Design review of an antibody Fv against the GspE N-terminal domain

The starting design was an antibody Fv, with a heavy chain (HC) and a light chain (LC), modelled against a type II secretion system GspE N-terminal domain-containing protein from Desulfobacterales. All structures and binding outcomes here are computer predictions, and none was measured. Residues are numbered sequentially along each chain, without an antibody numbering scheme.

Target sequence: MGNEYLTYRFGFMAVQKGFVTPEQVSNALEVQFDENVGAKKHRLIGEILVDMGFMDTSQVNKVLESMSEKPLPLLFDMRV

Starting design: VH: EVQLVQSGPEVKKPGASIKVSCRASGYKFRYSIITWVRQAPGQGLEWMGWIIPATGRTNSAQKFQGRVTMTTDTSTSTAYMEVRSLRSDDTAVYYCARGSLFLPPSTFFDYWGQGTLVTVSS VL: DIVMTQSPLSLPVTLGQPASISCRSSRGLLHSDGNTGLNWFQQRPGQSPRRLIHNVSTRDSGVPDRFSGSGSRTDFTLKISRVEAEDVGVYYCMQLLELPVTFGQGTKVEIK

The predicted pose of the binder on its target:
């Protein structure tokens, strides 16, 4: 619920910053979804993106910093 | 390659309902946004609403709330739009179009279905 | 709701002639994040709409460079530098600053 919102917000911000493509985010989300089936704990989207080679840790940290400081565009909130 | 293929044309009587399908291929359906737009004969485009397959959340224009139901089936990558209590002024071509959950809205509606003509006549 | 107003609604042109379509919104379309949600669509006779321009001035892949978009705030323009026969159709502007999504009335471009 709240984690899903933060996950989609992370994906949107990462694409907006040019670190990943929408397809790369979607692929990582499918990995996360598949891991959650039958698993007691799942990796965060940022970890998956790094492990897949789509982002590095510095880029993940930049996205996380932006999430704490900036509001999202109005229409993003209407999607999620 | 991205495609949106819609169900075929239909003729309905007033008071009936219609369910139009939109099957997506060539991209990740779950994390997209499927929009429905209609166009009455000789008229402009009218936004009806959209649905997010990943969450099932919808948003629709006020004039359609209560008469229109949008759903998806992620196992078949298909979106559905149903209009109930049809009237003659619901005669239109109904289009689906896609957007991305992860791109700015200015990039929406890059791919459209071929359209579904629904004719409502007595 | 944001009202989108196009002019002219009918635009007869001679082949090779430039064409210009105006779109005005009832409110400014500049979002506080710096983006402007104004897109242009072409609908050829008997076809689905096709996006030409997004975010005011960004041309979609595969769209000829004779198409250009410009404008800001409430006033926007689509230009075709040299109209070709395949450019016949109806052109729509659309705002996506807020819901409901709204379109202009359309401008019918035809060869005279």
């Amino acid at each position: 619920m709240g984690n899903e919102y933060l996950t989609y917000r992370f994906g949107f911000m990462a694409v907006q910053k040019g670190f990943v493509t929408p397809e790369q985010v979607s692929n990582a989300l499918e990995v996360q979804f598949d891991e959650n089936v039958g698993a007691k704990k799942h990796r965060l989207i940022g970890e998956i993106l790094v492990d897949m080679g789509f982002m590095d840790t510095s880029q993940v940290n930049k996205v996380l910093e932006s999430m704490s400081e900036k509001p999202l565009p109005l229409l993003f909130d209407m999607r999620v | 390659e991205v495609q949106l293929v819609q169900s075929g044309p239909e003729v309905k009587k007033p008071g009936a309902s219609i369910k139009v399908s939109c099957r997506a291929s060539g991209y990740k359906f779950r994390y997209s946004i499927i929009t429905w737009v209609r166009q009455a004969p000789g008229q402009g485009l009218e936004w009806m609403g959209w649905i997010i397959p990943a969450t099932g959340r919808t948003n629709s224009a006020q004039k359609f709330q209560g008469r229109v139901t949008m759903t998806t089936d992620t196992s078949t990558s298909t979106a559905y739009m149903e209009v109930r209590s049809l009237r003659s002024d619901d005669t239109a071509v109904y289009y689906c179009a896609r957007g991305s959950l992860f791109l700015p809205p200015s990039t929406f509606f890059d791919y459209w279905g071929q359209g579904t003509l629904v004719t409502v006549s007595s | 709701d944001i009202v989108m107003t196009q002019s002219p609604l009918s635009l007869p042109v001679t082949l090779g002639q430039p064409a210009s379509i105006s779109c005005r919104s009832s409110r400014g379309l500049l979002h506080s994040d710096g983006n402007t949600g104004l897109n242009w669509f072409q609908q050829r006779p008997g076809q689905s709409p096709r996006r030409l321009i997004h975010n005011v001035s960004t041309r979609d892949s595969g769209v000829p460079d004779r198409f250009s978009g410009s404008g800001s705030r409430t006033d926007f323009t689509l230009k075709i530098s040299r109209v070709e026969a395949e450019d016949v159709g109806v052109y729509y502007c659309m705002q996506l600053l807020e819901l409901p999504v709204t379109f202009g009335q359309g401008t019918k471009v035809e060869i005279k």

The HC covered a helical face of the target. In CDR-H3, HC Phe102 lay among target Tyr8, Gly11, Phe12, Pro22, Val25 and Leu29. In CDR-H1, HC Tyr31 rested against target Tyr8, Ser26 and Leu29, and HC Lys28 formed a salt bridge with target Glu30. The target's C-terminal stretch, from Pro73 to Val80, met HC Arg57 and Pro105 and LC His31 and Leu99. This design was the first incumbent, the best so far, on which each candidate was built and against which it was judged.

With HC S100F introduced, the predicted verdict for binding was impairment. HC Ser100, in CDR-H3, had only grazed target Pro22, and the candidate could not be placed reliably on the target. A phenyl ring may be too bulky or too nonpolar for this spot.

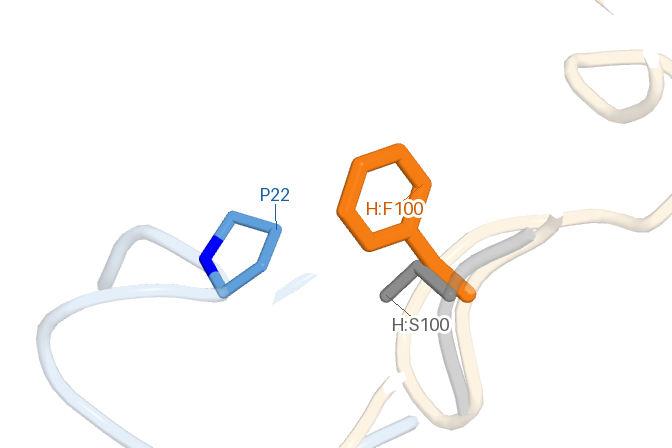
HC S100F beside target Pro22, with the old side chain in gray, the new one in orange and the target in blue. Each close-up shows one of several predicted models, with close polar atoms joined by dashes; some don't hold up in repeat predictions, and the text doesn't count them.

Judged against the incumbent, HC R30I/L103G/P105L conferred greatly diminished predicted binding. The original residues had touched target Phe33, Pro22 and Leu75, respectively, and the candidate had no dependable binding geometry. Adding a glycine and removing a proline could have loosened CDR-H3, but the three changes cannot be judged separately.

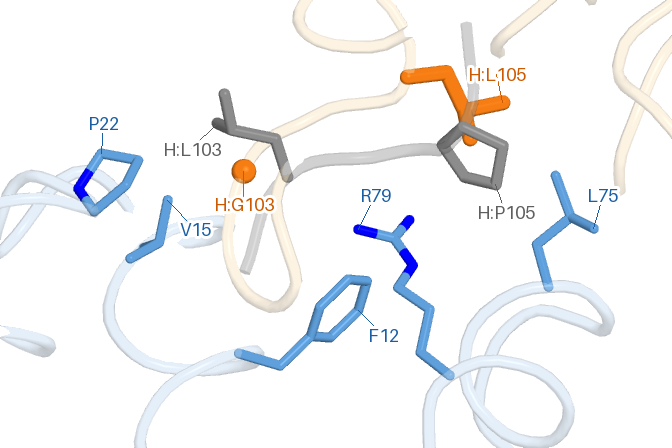
HC L103G and P105L with target Phe12, Val15, Pro22, Leu75 and Arg79.

With HC F102L in place, predicted binding fell sharply, and the model found no convincing complex. Leucine is hydrophobic too, but it probably cannot fill the space that the flat ring occupied between target Tyr8, Phe12, Pro22 and Leu29.

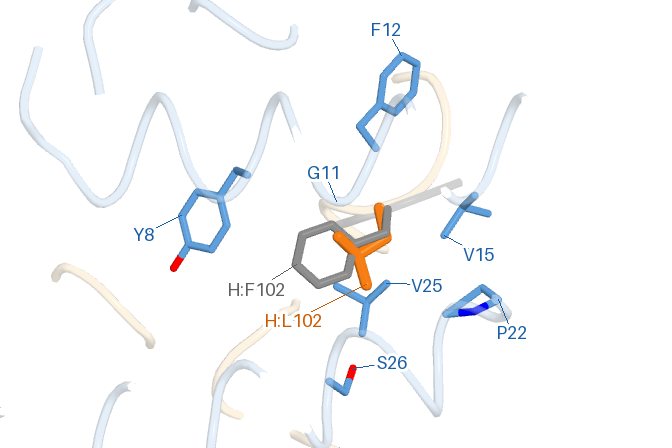
HC F102L among target residues including Tyr8, Phe12, Pro22 and Val25.

For HC S32Y/R57I with LC H31Y, predicted binding was lower. HC Ser32 had no stable contact, HC Arg57 had leaned on target Val80, and LC His31 had met target Pro73 and Leu74. The candidate's placement was too uncertain to show which change was responsible.

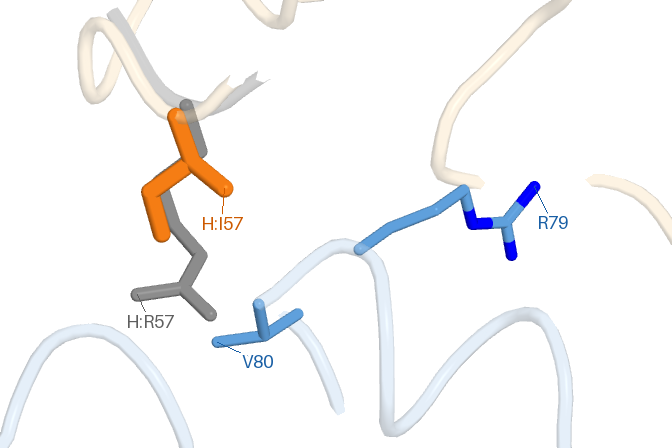
HC R57I near target Arg79 and Val80.

HC Y31R was predicted to destabilize the complex severely, and no trustworthy arrangement emerged. The tyrosine ring had covered target Tyr8, Ser26 and Leu29. A flexible, charged arginine is probably a poor substitute on that largely nonpolar patch.

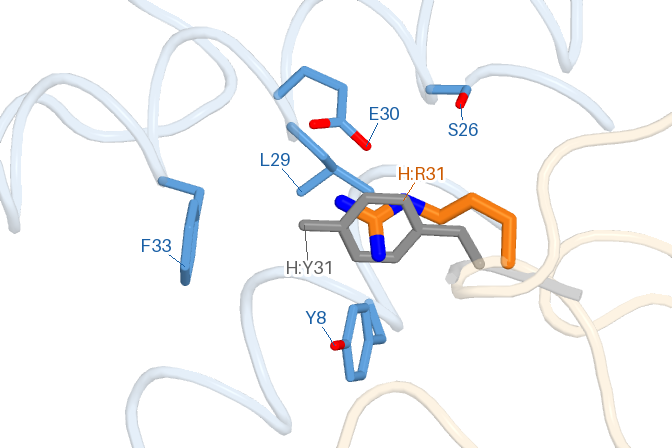
HC Y31R with target Tyr8, Ser26, Leu29, Glu30 and Phe33.

With HC A54G, the binder was expected to hold the target less firmly. HC Ala54, in CDR-H2, had only brushed target Tyr8, yet the candidate could not be docked with confidence. So light a contact hardly explains the loss, though glycine may have made the loop more flexible.

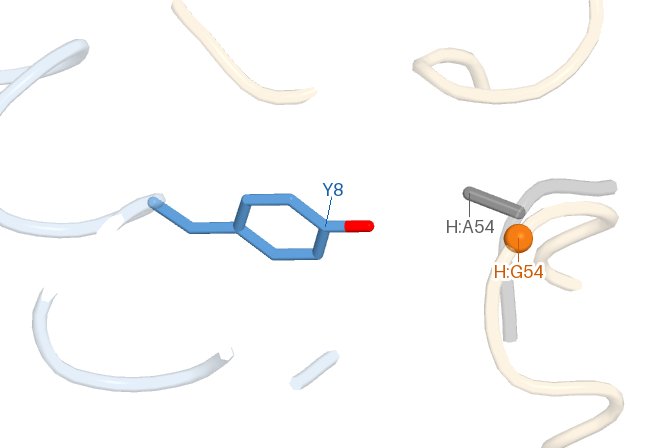
HC A54G next to target Tyr8.

When HC L103A was introduced, the computed verdict was improvement, and this candidate became the incumbent. The leucine had rested on target Pro22, whereas the alanine's backbone formed a hydrogen bond with target Arg79. HC Arg57 and Asn59 gained hydrogen bonds to the backbone of target Asp77 and Met78, respectively, while the HC Lys28 salt bridge was lost. The smaller side chain may have let the target's tail settle against the HC. Glycine here had been part of an unfavorable combination, so smaller is not necessarily better.

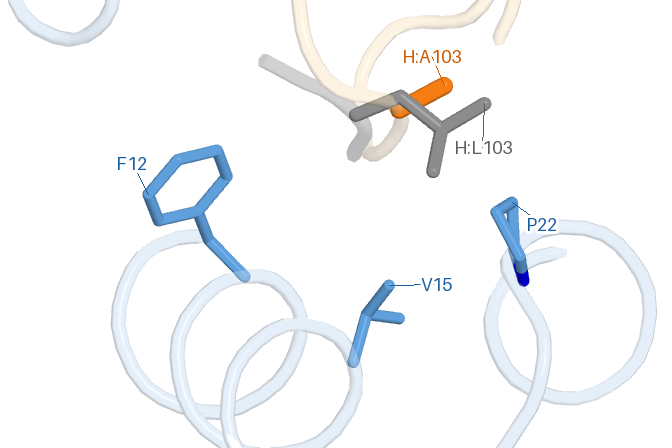
HC L103A with target Phe12, Val15 and Pro22.

Against the new incumbent, HC P104Y conferred diminished predicted binding. The CDR-H3 proline had made no lasting contact, and the tyrosine reached target Phe12 and Pro73. However, the hydrogen bonds from HC Ala103 to target Arg79 and from HC Arg57 to target Asp77 disappeared, as did the contact of HC Thr55 with target Tyr8. The proline probably contributed by shaping the loop.

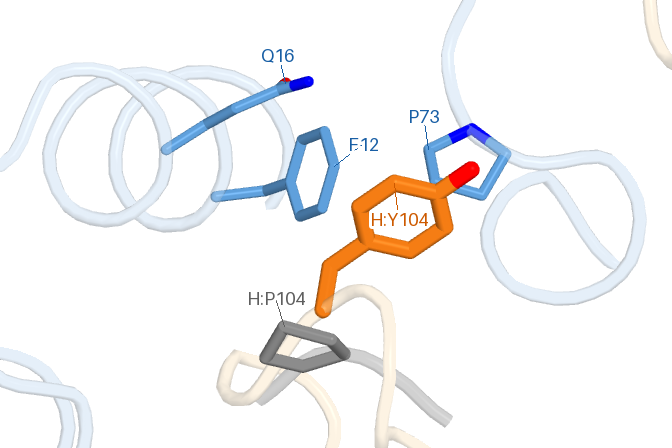
HC P104Y with target Phe12, Gln16 and Pro73.

With HC R57H in place, predicted binding rose, and the change was carried forward. The CDR-H2 arginine had hydrogen-bonded to the backbone of target Asp77 and Val80 and lain against Met78 and Val80. Histidine kept only the Val80 hydrogen bond. Elsewhere, HC Leu101 gained contact with target Phe12 and HC Pro105 with target Arg79, while LC Leu96 lost target Leu75. A compact polar residue may keep a useful bond while letting CDR-H3 seat better.

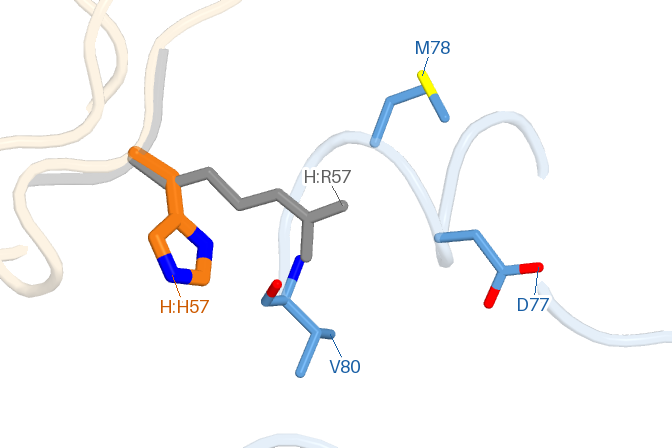
HC R57H with target Asp77, Met78 and Val80.

For LC S32G/D33K/L97D, computed binding was lower. In CDR-L1, LC Ser32 had touched target Pro71, and LC Asp33 had hydrogen-bonded to the backbone of target Leu74. Neither replacement held a contact. LC Asp97 only skimmed target Leu75, where the leucine had skimmed Leu74 as well. HC Pro105 and LC His31 also lost target Leu74, and HC Leu101 lost target Phe12. The grip on this loop seems to have loosened, plausibly because lysine cannot accept a hydrogen bond as aspartate does, but no change was isolated.

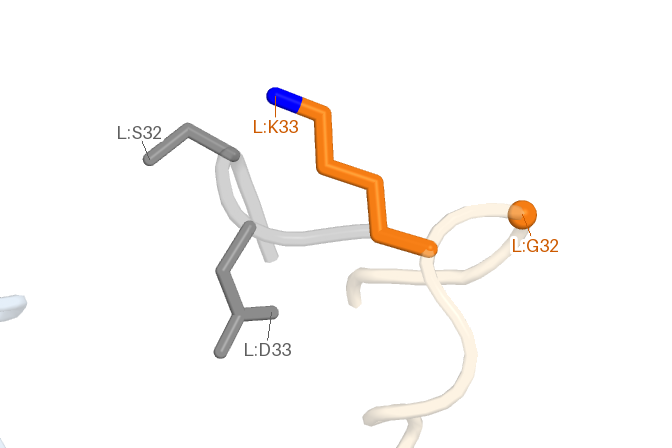
LC D33K and S32G, with the old binder laid onto the new pose and no target residue close enough to be drawn.

HC P104Y, tried again with HC His57 now present, was predicted to destabilize the complex greatly. The proline still had no regular contact, and this time the tyrosine variant had no credible placement. That again suggested a structural role for the proline.

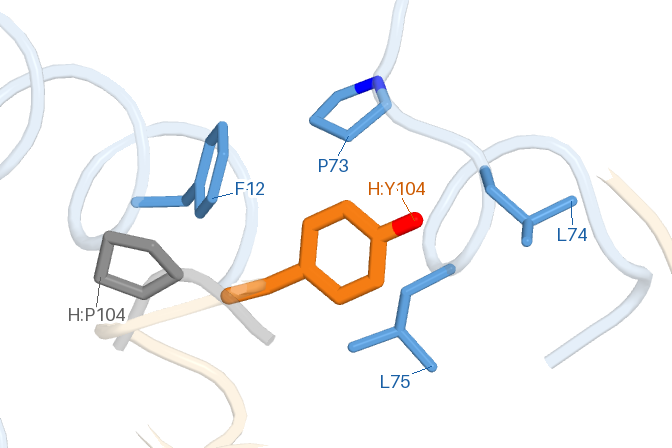
HC P104Y with target Phe12, Pro73, Leu74 and Leu75.

With HC Y31F, the modelled binder held the target less firmly. Both rings lay against target Tyr8, Ser26, Leu29 and Glu30, so the contacts do not explain the cost of removing the hydroxyl. The loss was milder than with arginine earlier, consistent with a preference for an aromatic ring.

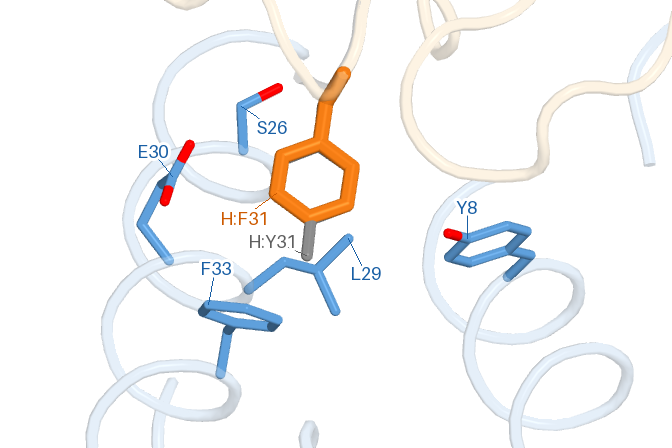
HC Y31F with target Tyr8, Ser26, Leu29, Glu30 and Phe33.

Once HC F102V was introduced, the predicted verdict was severe impairment. Valine retained target Pro22 and Val25 but no longer reached Tyr8, Gly11, Phe12 or Leu29. HC Leu101 shifted from target Phe12 to Tyr8, HC Thr55 lost target Tyr8, and a new backbone hydrogen bond from HC Ser100 to target Arg79 did not compensate. As with leucine, a smaller aliphatic side chain apparently left the pocket underfilled.

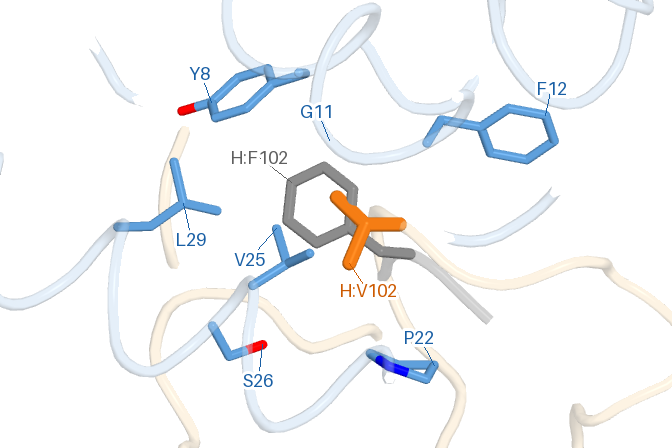
HC F102V among target residues including Tyr8, Phe12, Pro22, Val25 and Leu29.

Compared with the incumbent, HC Y31F/S32Y/S100N conferred improved predicted binding, and all three changes were kept. HC Phe31 preserved the tyrosine's contacts, and HC Tyr32 lightly touched target Glu23 and Ser26, where serine had held nothing. HC Asn100 sat more closely on target Pro22 than serine had and hydrogen-bonded to target Ser26, which phenylalanine's side chain could not do. HC Arg30 gained contact with target Glu30, and HC Lys28 lost target Ser26. Because HC Y31F alone had been unfavorable, the gain probably involved one or both of the other changes, neither of which was tested alone.

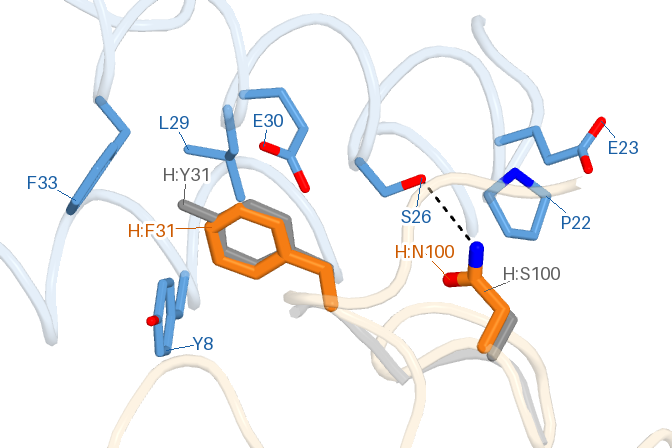
HC Y31F and S100N with target residues including Tyr8, Pro22, Ser26 and Leu29.

With LC L99G in place, predicted binding fell steeply. The CDR-L3 leucine had nestled against target Leu75 and Met78, whereas glycine kept only a faint touch on Met78. HC Trp50 gained contact with target Met78, but that apparently could not replace the lost hydrophobic side chain.

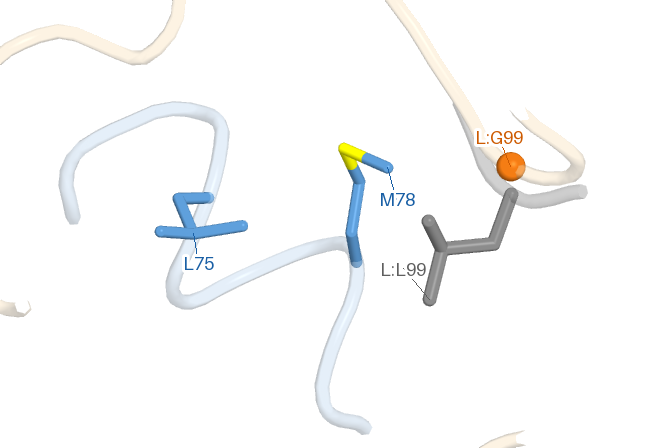
LC L99G with target Leu75 and Met78.

The best design overall carried HC Y31F/S32Y/R57H/S100N/L103A and an unchanged LC. Its predicted binding was far better than that of the starting design, although the modelled interface was only moderately confident.

Final design: VH: EVQLVQSGPEVKKPGASIKVSCRASGYKFRFYIITWVRQAPGQGLEWMGWIIPATGHTNSAQKFQGRVTMTTDTSTSTAYMEVRSLRSDDTAVYYCARGNLFAPPSTFFDYWGQGTLVTVSS VL: DIVMTQSPLSLPVTLGQPASISCRSSRGLLHSDGNTGLNWFQQRPGQSPRRLIHNVSTRDSGVPDRFSGSGSRTDFTLKISRVEAEDVGVYYCMQLLELPVTFGQGTKVEIK

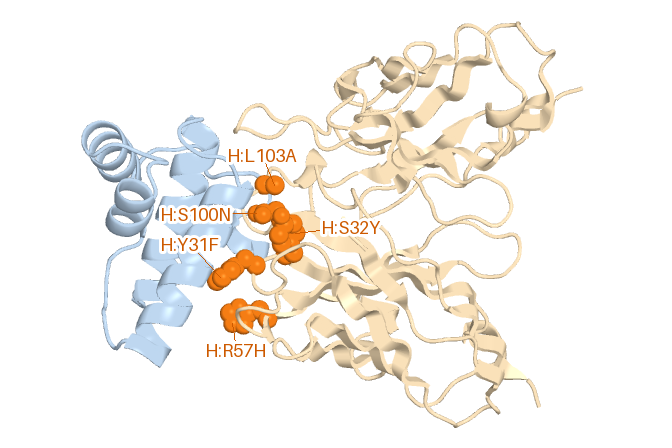
The whole final complex, with the target in pale blue, the binder in pale orange and the side chains that differ from the start as orange spheres.

On the target's helical face, the predictions favor phenylalanine at HC 102, filling the pocket formed by target Tyr8, Gly11, Phe12, Pro22, Val25 and Leu29. They also favor an aromatic ring at HC 31 beside it, with tyrosine ahead of phenylalanine in the only direct comparison. At the polar rim, the best design had HC Asn100 bonded to target Ser26 and HC Arg30 paired with target Glu30, though neither contribution was isolated.

Along the target's C-terminal stretch, the predictions favor hydrogen bonds involving the backbone, supported by hydrophobic contact. That means alanine at HC 103 by target Arg79, histidine at HC 57 by target Val80 and leucine at LC 99 against target Leu75 and Met78. HC Asn59 and LC Asp33, bonded to target Met78 and Leu74, look worth keeping as well. The predictions argue against smaller aliphatic residues at HC 102, arginine at HC 31, phenylalanine at HC 100, glycine at HC 54 or LC 99, and trading HC Pro104 for tyrosine, even where that adds contacts.